The target, an XRE family transcriptional regulator from Pseudomonadota, had the sequence: MSPVSELQQCPQGNPSARSLLAKNLIRLRKGKKWSQEDLALECGLHRTFVAHVERQARNISIDNIERLATAFGVPVHVLLTPQGNRTVTS

The starting binder, a nanobody, had the sequence: EVKLVESGGGLVQPGGSLRLSCAASGFISRDDILGWYRQTPGKQRDLVADIDYDGRPYYGDSVKGRFTISRDNTKNTVYLQMNSLKPEDTAVYYCARADLRSDYGLLYWGQGTQVTVSS

Co-folded model of the target and the binder:
């Protein structure tokens, strides 16, 4: 049994927190027409860290999630909210 | 605590060259990225170049081919050779550090050195 590397087992079909965060970062960043560098500078983070988070390749602290949310002007929970199949809204 | 001290700024004519140095005191690990950013008044800081521990550089588009970044890991020093300088290169240049392992990618800054390119 994996000790702490296995996140809470949720009902089948729920995306992981890393996946939710990565997808929301990409969505919000592209909506602002920001590069990963643009987002990183807005947060005071290095671009490589942002790239790793979007690739789901590392843990991220709650403090860094808050920095990212603040850069987008959204509440923290928005970065962790599932988005279904995205369609162009009116 | 890591401290970053820039030097080498100054006044130079267009087409001229300058070399910036940044000495990092304190512990620098192989996960540290050192680099240079610049800022004009009223604007956000922009990446000029950075370089990882293995010497792999990354350059902003506006300086490719004119600037060269390097680091000396035995002296914990990063250098920026700036050639073919233009008036638009006028800015405060900041040395920066990111430790991707322990600080989760936060950028830490030096105090800056002024570079002025004017005739």
């Amino acid at each position: 049994m994996s000790p702490v590397s296995e996140l809470q087992q949720c009902p089948q079909g729920n995306p992981s927190a890393r996946s939710l965060l990565a997808k929301n970062l990409i969505r919000l960043r592209k909506g602002k027409k920001w590069s990963q560098e643009d987002l990183a500078l807005e947060c005071g983070l290095h671009r490589t860290f942002v790239a790793h988070v979007e690739r789901q390749a590392r843990n991220i602290s709650i403090d860094n999630i808050e920095r990212l949310a603040t850069a987008f002007g959204v509440p923290v929970h928005v970065l962790l909210t599932p988005q279904g199949n995205r369609t162009v809204t009116s | 605590e890591v401290k970053l001290v820039e030097s080498g700024g100054g006044l130079v004519q267009p087409g001229g060259s300058l070399r910036l140095s940044c000495a990092a005191s304190g512990f620098i690990s192989r996960d540290d990225i050192l680099g240079w950013y610049r800022q004009t008044p009223g604007k956000q800081r922009d990446l000029v170049a950075d370089i990882d521990y293995d010497g792999r550089p990354y350059y902003g588009d506006s300086v490719k081919g004119r600037f060269t970044i390097s680091r000396d890991n035995t002296k914990n020093t990063v250098y920026l050779q700036m050639n073919s300088l233009k008036p638009e290169d006028t800015a405060v240049y900041y040395c920066a550090r990111a430790d991707l392992r322990s600080d989760y990618g936060l950028l830490y800054w030096g105090q800056g050195t002024q570079v002025t390119v004017s005739s």

The site centred on the target's loop from Gly44 to His46 and the neighbouring helices. Binder residues Ile33 in CDR1, Asp50 in CDR2 and Ala98 in CDR3 gathered around the target's His46, while the later part of CDR3 ran along the loop's backbone. Numbering here is sequential along each chain and follows no antibody scheme. All structures and binding effects described were computed, and none should be taken as an experimental finding.

The first candidate carried p.Asp50Gln and p.Ala98Leu, and as a result much of the predicted affinity of the starting design was lost. The binder's Asp50 had made a hydrogen bond to the target's His46 and a salt bridge to its Arg47, while Ala98 lay against the same histidine. Glutamine cannot form a salt bridge, and leucine may have crowded the ring, but no reliable complex emerged to show either effect. The starting sequence remained the working design.

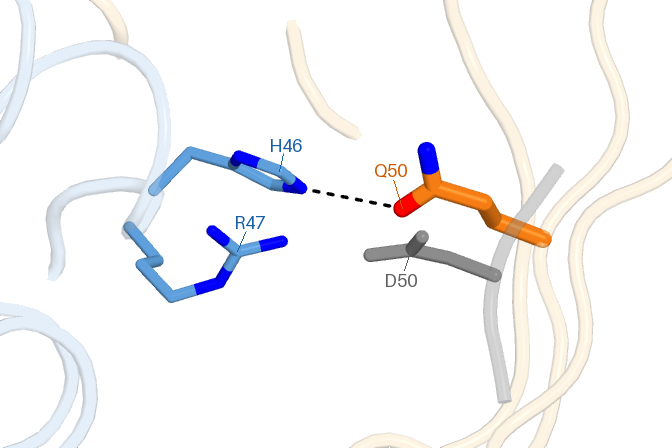
The edit p.Asp50Gln is shown beside target His46 and Arg47, with the old side chain gray, the new one orange and target residues blue. The close-ups each come from a single predicted structure, whose polar contacts are dashed; the discussion ignores those that don't recur across predictions.

What p.Arg101Asp and p.Tyr104Lys did to the binder was to raise its predicted affinity. In CDR3, Arg101 had lacked a steady partner, whereas Asp101 grazed the target's Arg58, perhaps easing a repulsion between like charges. Lys104 exchanged the tyrosine's contact with target Phe49 for one with target Ser61 and kept the backbone hydrogen bond to target Asn64. Neither edit could be credited alone, and both entered the working design.

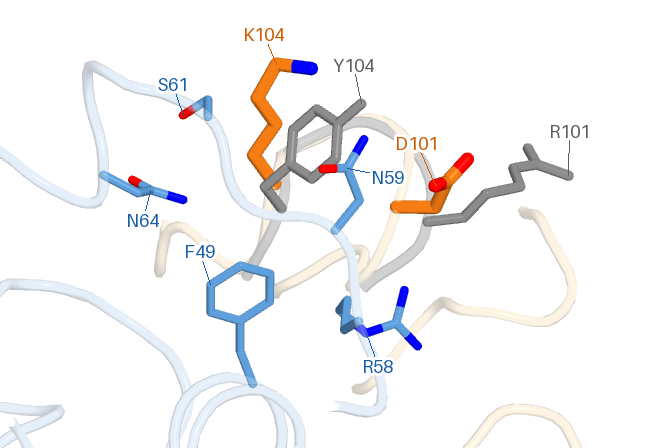
The edits p.Tyr104Lys and p.Arg101Asp are shown with target Phe49, Arg58, Ser61 and Asn64.

The binding prediction for p.Lys104Arg with p.Leu107Thr was a large loss against the working design, and the pair was set aside. The binder's Leu107 had rested along target Gly44, Leu45 and His46, its backbone hydrogen-bonded to that of Gly44. The shorter, more polar threonine probably covered this loop less well, although the candidate could not be placed with confidence and the arginine may have contributed.

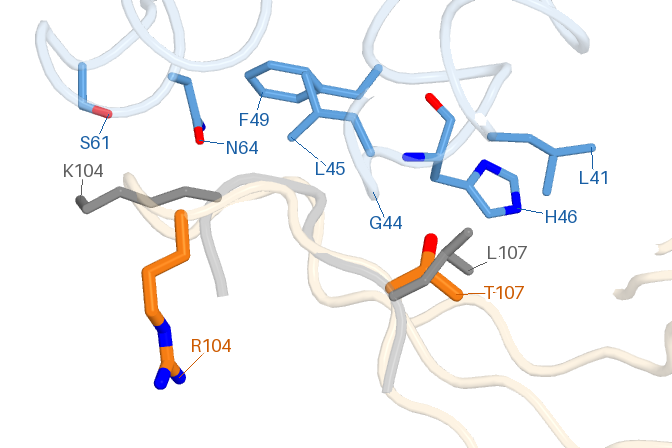
The edits p.Leu107Thr and p.Lys104Arg are shown with target Gly44, Leu45, His46, Ser61 and Asn64.

As a result of p.Tyr58Trp and p.Ala98Gly, modelled affinity fell steeply, so neither was kept. Tyr58, in the binder's CDR2, had leaned on the target's Arg47, where a larger ring might not have fitted. Glycine at position 98 removed the methyl group that had met the target's His46 and may also have loosened the base of CDR3. The new contacts were too uncertain to distinguish these explanations.

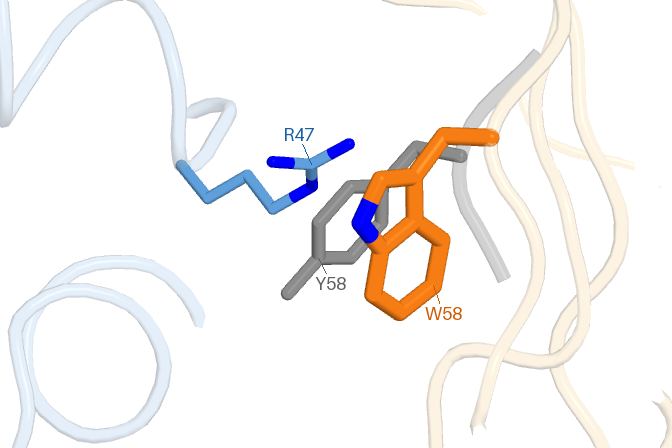
The edit p.Tyr58Trp is shown beside target Arg47.

The effect of p.Ala98Asn and p.Leu106Phe was to lower predicted affinity sharply, leaving the working design unchanged. The binder's Leu106 had fitted against target Leu45 and Arg67, a surface that a rigid aromatic ring might follow less closely. Asparagine meanwhile added bulk and polarity next to the target's His46. Either could explain why no dependable binding mode was found.

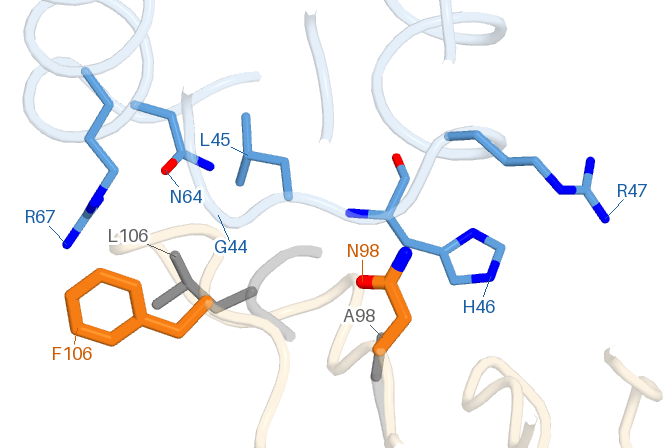
The edits p.Leu106Phe and p.Ala98Asn are laid onto the earlier design's pose, near target Leu45, His46 and Arg67.

For p.Asp101Gln with p.Leu107Gln, the computed verdict was a large loss of binding, and the candidate was dropped. Neither glutamine held a steady contact, so the light touch on target Arg58 and the hold on the target's central loop both disappeared. Elsewhere, the binder's Lys104 and Gly105 lost their backbone hydrogen bonds to target Asn64 and His46, and its Leu106 left target Arg67. This suggested that Leu107 helped to seat the whole CDR3 segment, though its edit was not tested alone.

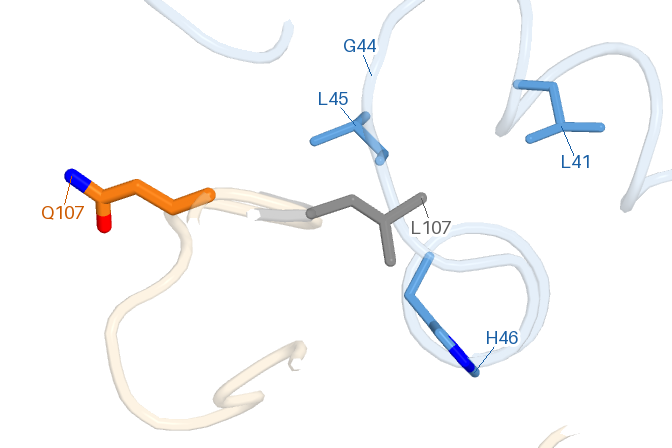
The edit p.Leu107Gln is shown with target Leu41, Gly44, Leu45 and His46.

With p.Leu100Gln and p.Lys104Met, a great deal of expected affinity was lost, and neither edit went forward. In the working design, Leu100 lay against target Thr48 and Phe49 and made a backbone hydrogen bond to target Arg58. A polar amide plausibly suited that patch less well, while methionine removed the binder's charge near target Ser61. No trustworthy placement was obtained to check either idea.

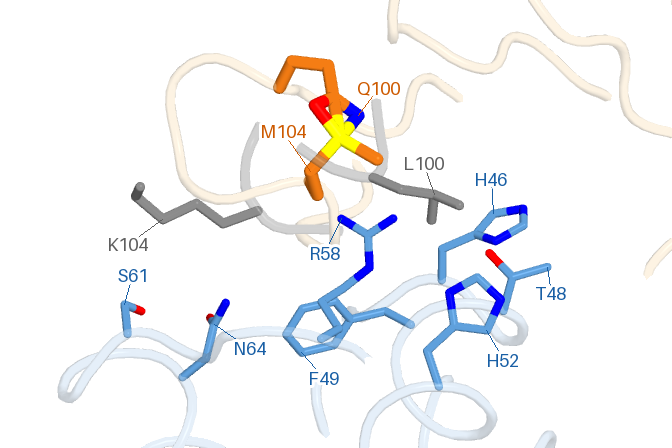
The edits p.Lys104Met and p.Leu100Gln are shown with target Thr48, Phe49, Arg58, Ser61 and Asn64.

What p.Ile33Thr and p.Tyr58Leu did was to cut predicted affinity severely, and both were discarded. The binder's Ile33 and Tyr58 had covered adjacent target residues, His46 and Arg47. Threonine offered less nonpolar surface to the histidine, and leucine lacked the flat aromatic face that often suits arginine. These remained inferences, because the candidate's position on the target was unresolved.

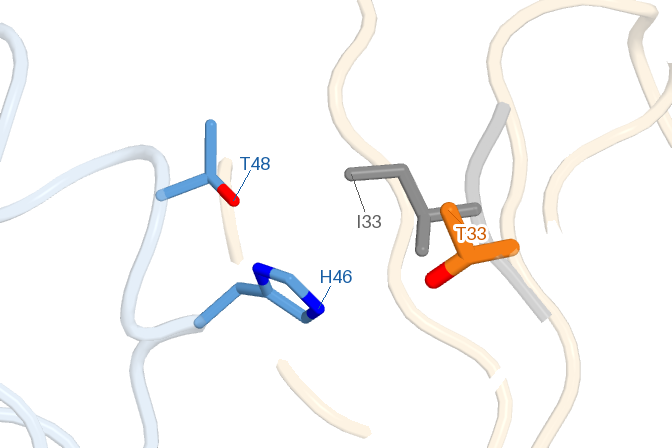
The edit p.Ile33Thr is shown with target His46 and Thr48.

The prediction for p.Ile33Ala with p.Asp101Arg was a heavy loss of binding, with no credible complex, so the working design stood. Alanine removed most of the side chain that had reached the target's His46. The second edit restored the binder's original arginine near target Arg58. Since the starting design had bound in the model with that arginine, suspicion fell more on position 33, without proof.

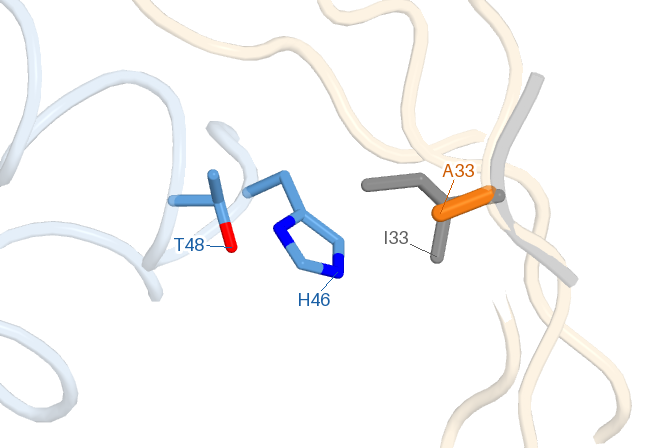
The edit p.Ile33Ala is laid onto the earlier design's pose, beside target His46 and Thr48.

As a result of p.Asp31Trp and p.Tyr58Trp, computed affinity dropped far below that of the working design, which was retained. Asp31 in the binder's CDR1 had only brushed the target's Arg58, and tryptophan replaced its potentially complementary charge with a bulky ring. Tryptophan at binder position 58, beside target Arg47, had now appeared in two candidates that could not be reliably placed, though each time with another edit.

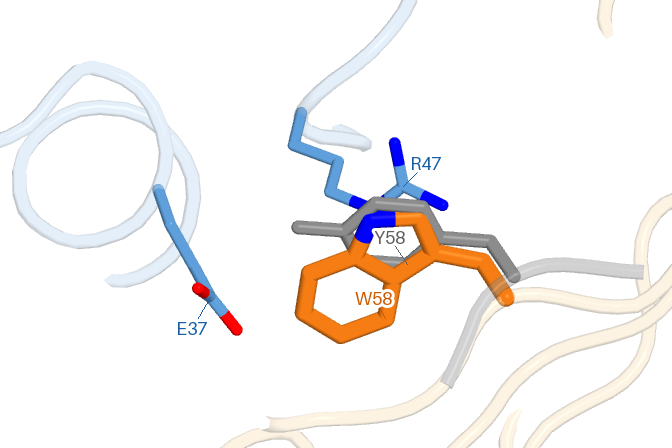
The edit p.Tyr58Trp is shown with target Glu37 and Arg47.

Together, p.Ile33Thr and p.Ala98Phe greatly lowered the binder's predicted affinity and were not adopted. Both original side chains had touched the target's His46, and one now shrank while the other grew considerably. The resulting geometry was uncertain, but a phenyl ring probably needed more room than the alanine's position allowed.

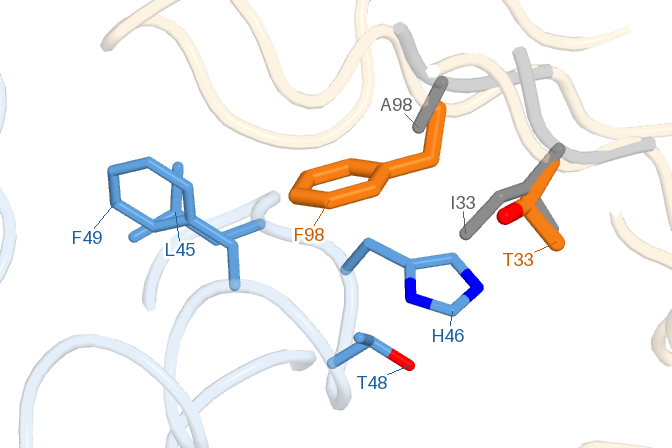
The edits p.Ala98Phe and p.Ile33Thr are laid onto the earlier design's pose, with target Leu45, His46, Thr48 and Phe49.

The modelled outcome for p.Leu100Asn alone was a large loss of binding, and leucine stayed. This candidate isolated the binder residue that had covered target Thr48 and Phe49, and it had no well-defined binding mode. Asparagine could in principle have made the same backbone hydrogen bond to target Arg58, so the likelier cause was the loss of the hydrophobic side chain.

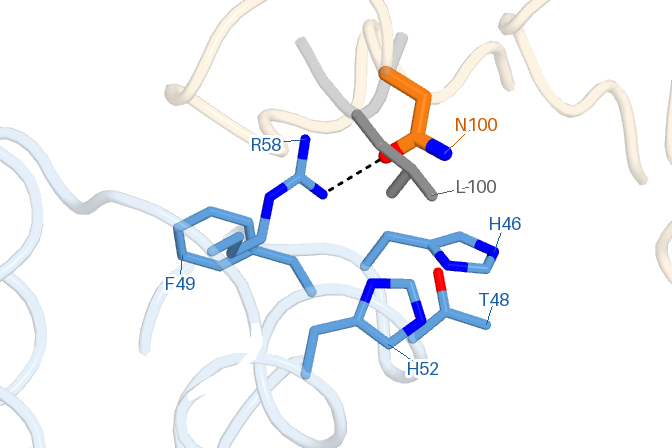
The edit p.Leu100Asn is shown with target Thr48, Phe49, His52 and Arg58.

As a result of p.Asp54Asn and p.Asp103Lys, predicted affinity was gained, and both edits joined the working design. Neither position, the first in CDR2 and the second in CDR3, had a steady target contact before or after, so contacts did not explain the gain. Removing two negative charges and adding a positive one might have altered longer-range electrostatics or loop conformation.

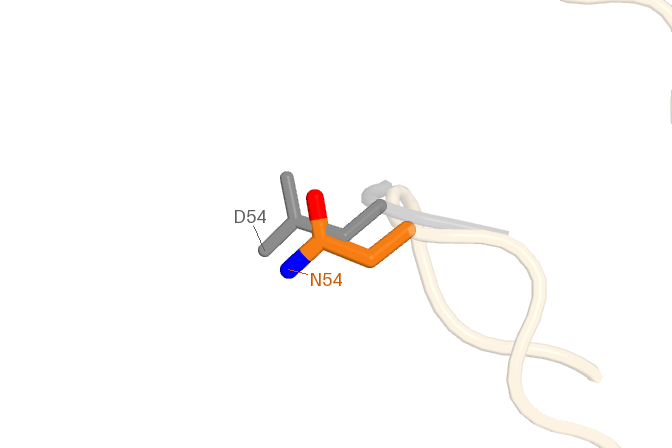
The edit p.Asp54Asn is shown, with no target residue near enough to be drawn.

What p.Gly105Arg did on its own was to reduce expected affinity drastically, so glycine was kept. The binder's Gly105 had shared a hydrogen bond with target His46, backbone to backbone, whereas the arginine variant found no convincing placement. Glycine permits close approach and unusual backbone angles, and a long side chain probably interfered with one or both.

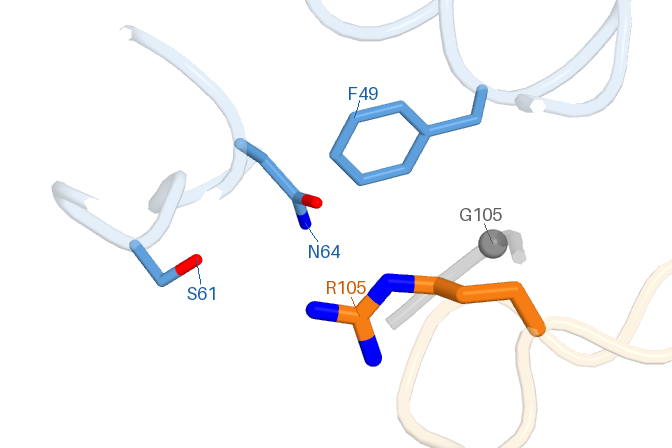
The edit p.Gly105Arg is shown with target Phe49, Ser61 and Asn64.

The binding prediction for p.Ser102Arg was a gain, and the edit was carried into the working design. Neither serine nor arginine at this CDR3 position touched the target consistently, which left the result without a contact to explain it. It was another case of added positive charge in a loop, but an electrostatic cause remained a conjecture.

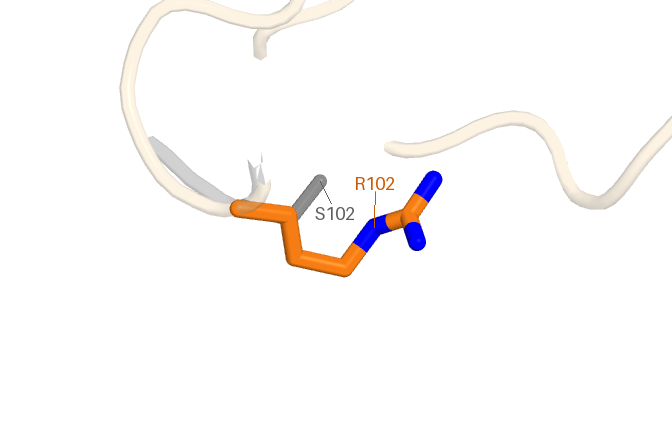
The edit p.Ser102Arg is shown, with no target residue close enough to appear.

With p.Ile33Leu and p.Leu100Asp, predicted affinity fell by a wide margin, and the candidate was set aside without a reliable structure. Aspartate put a charge where the binder's leucine had met target Thr48 and Phe49, and the result agreed with those for other polar replacements there. Whether leucine could stand in for the binder's Ile33 against target His46 could not be judged separately.

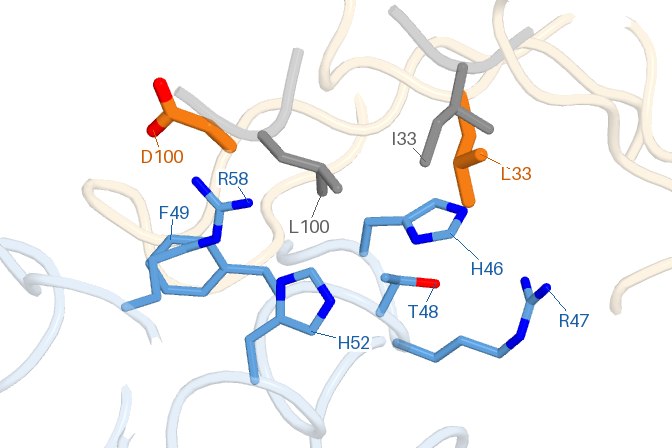
The edits p.Leu100Asp and p.Ile33Leu are laid onto the earlier design's pose, with target His46, Thr48, Phe49 and Arg58.

The best design overall combined p.Asp54Asn, p.Arg101Asp, p.Ser102Arg, p.Asp103Lys and p.Tyr104Lys. It was predicted to bind far better than the start, through a confidently modelled interface, and had the sequence: EVKLVESGGGLVQPGGSLRLSCAASGFISRDDILGWYRQTPGKQRDLVADIDYNGRPYYGDSVKGRFTISRDNTKNTVYLQMNSLKPEDTAVYYCARADLDRKKGLLYWGQGTQVTVSS

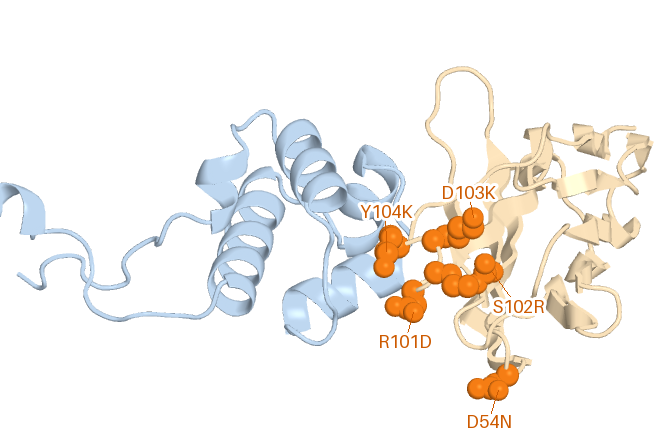
The whole final complex is shown with the target pale blue, the binder pale orange and the side chains that differ from the start as orange spheres.

The predictions favored a binder that kept a close fit around the target's His46, with a hydrophobic Ile33, a small Ala98 and an acidic Asp50 that also paired with target Arg47. The binder's Tyr58 supplied an aromatic face for that arginine, and its framework residues Tyr37 and Trp109 covered target Leu41. In CDR3, they favored Leu100 against target Thr48 and Phe49, Leu106 against target Leu45 and Arg67, and Gly105 and Leu107 bonded to the backbone of the central loop.

They disfavored polar replacements for Leu100 or Leu107, a large side chain at 105, a smaller one at 33 and changes of size at 58 or 98. Only the losses at 100 and 105 were isolated by single edits, so the other cautions were less certain. The room for predicted improvement lay at the margins, at binder positions 54 and 101 to 104, where changes of charge were favored in designs that preserved the central contacts and the backbone hydrogen bond to target Asn64.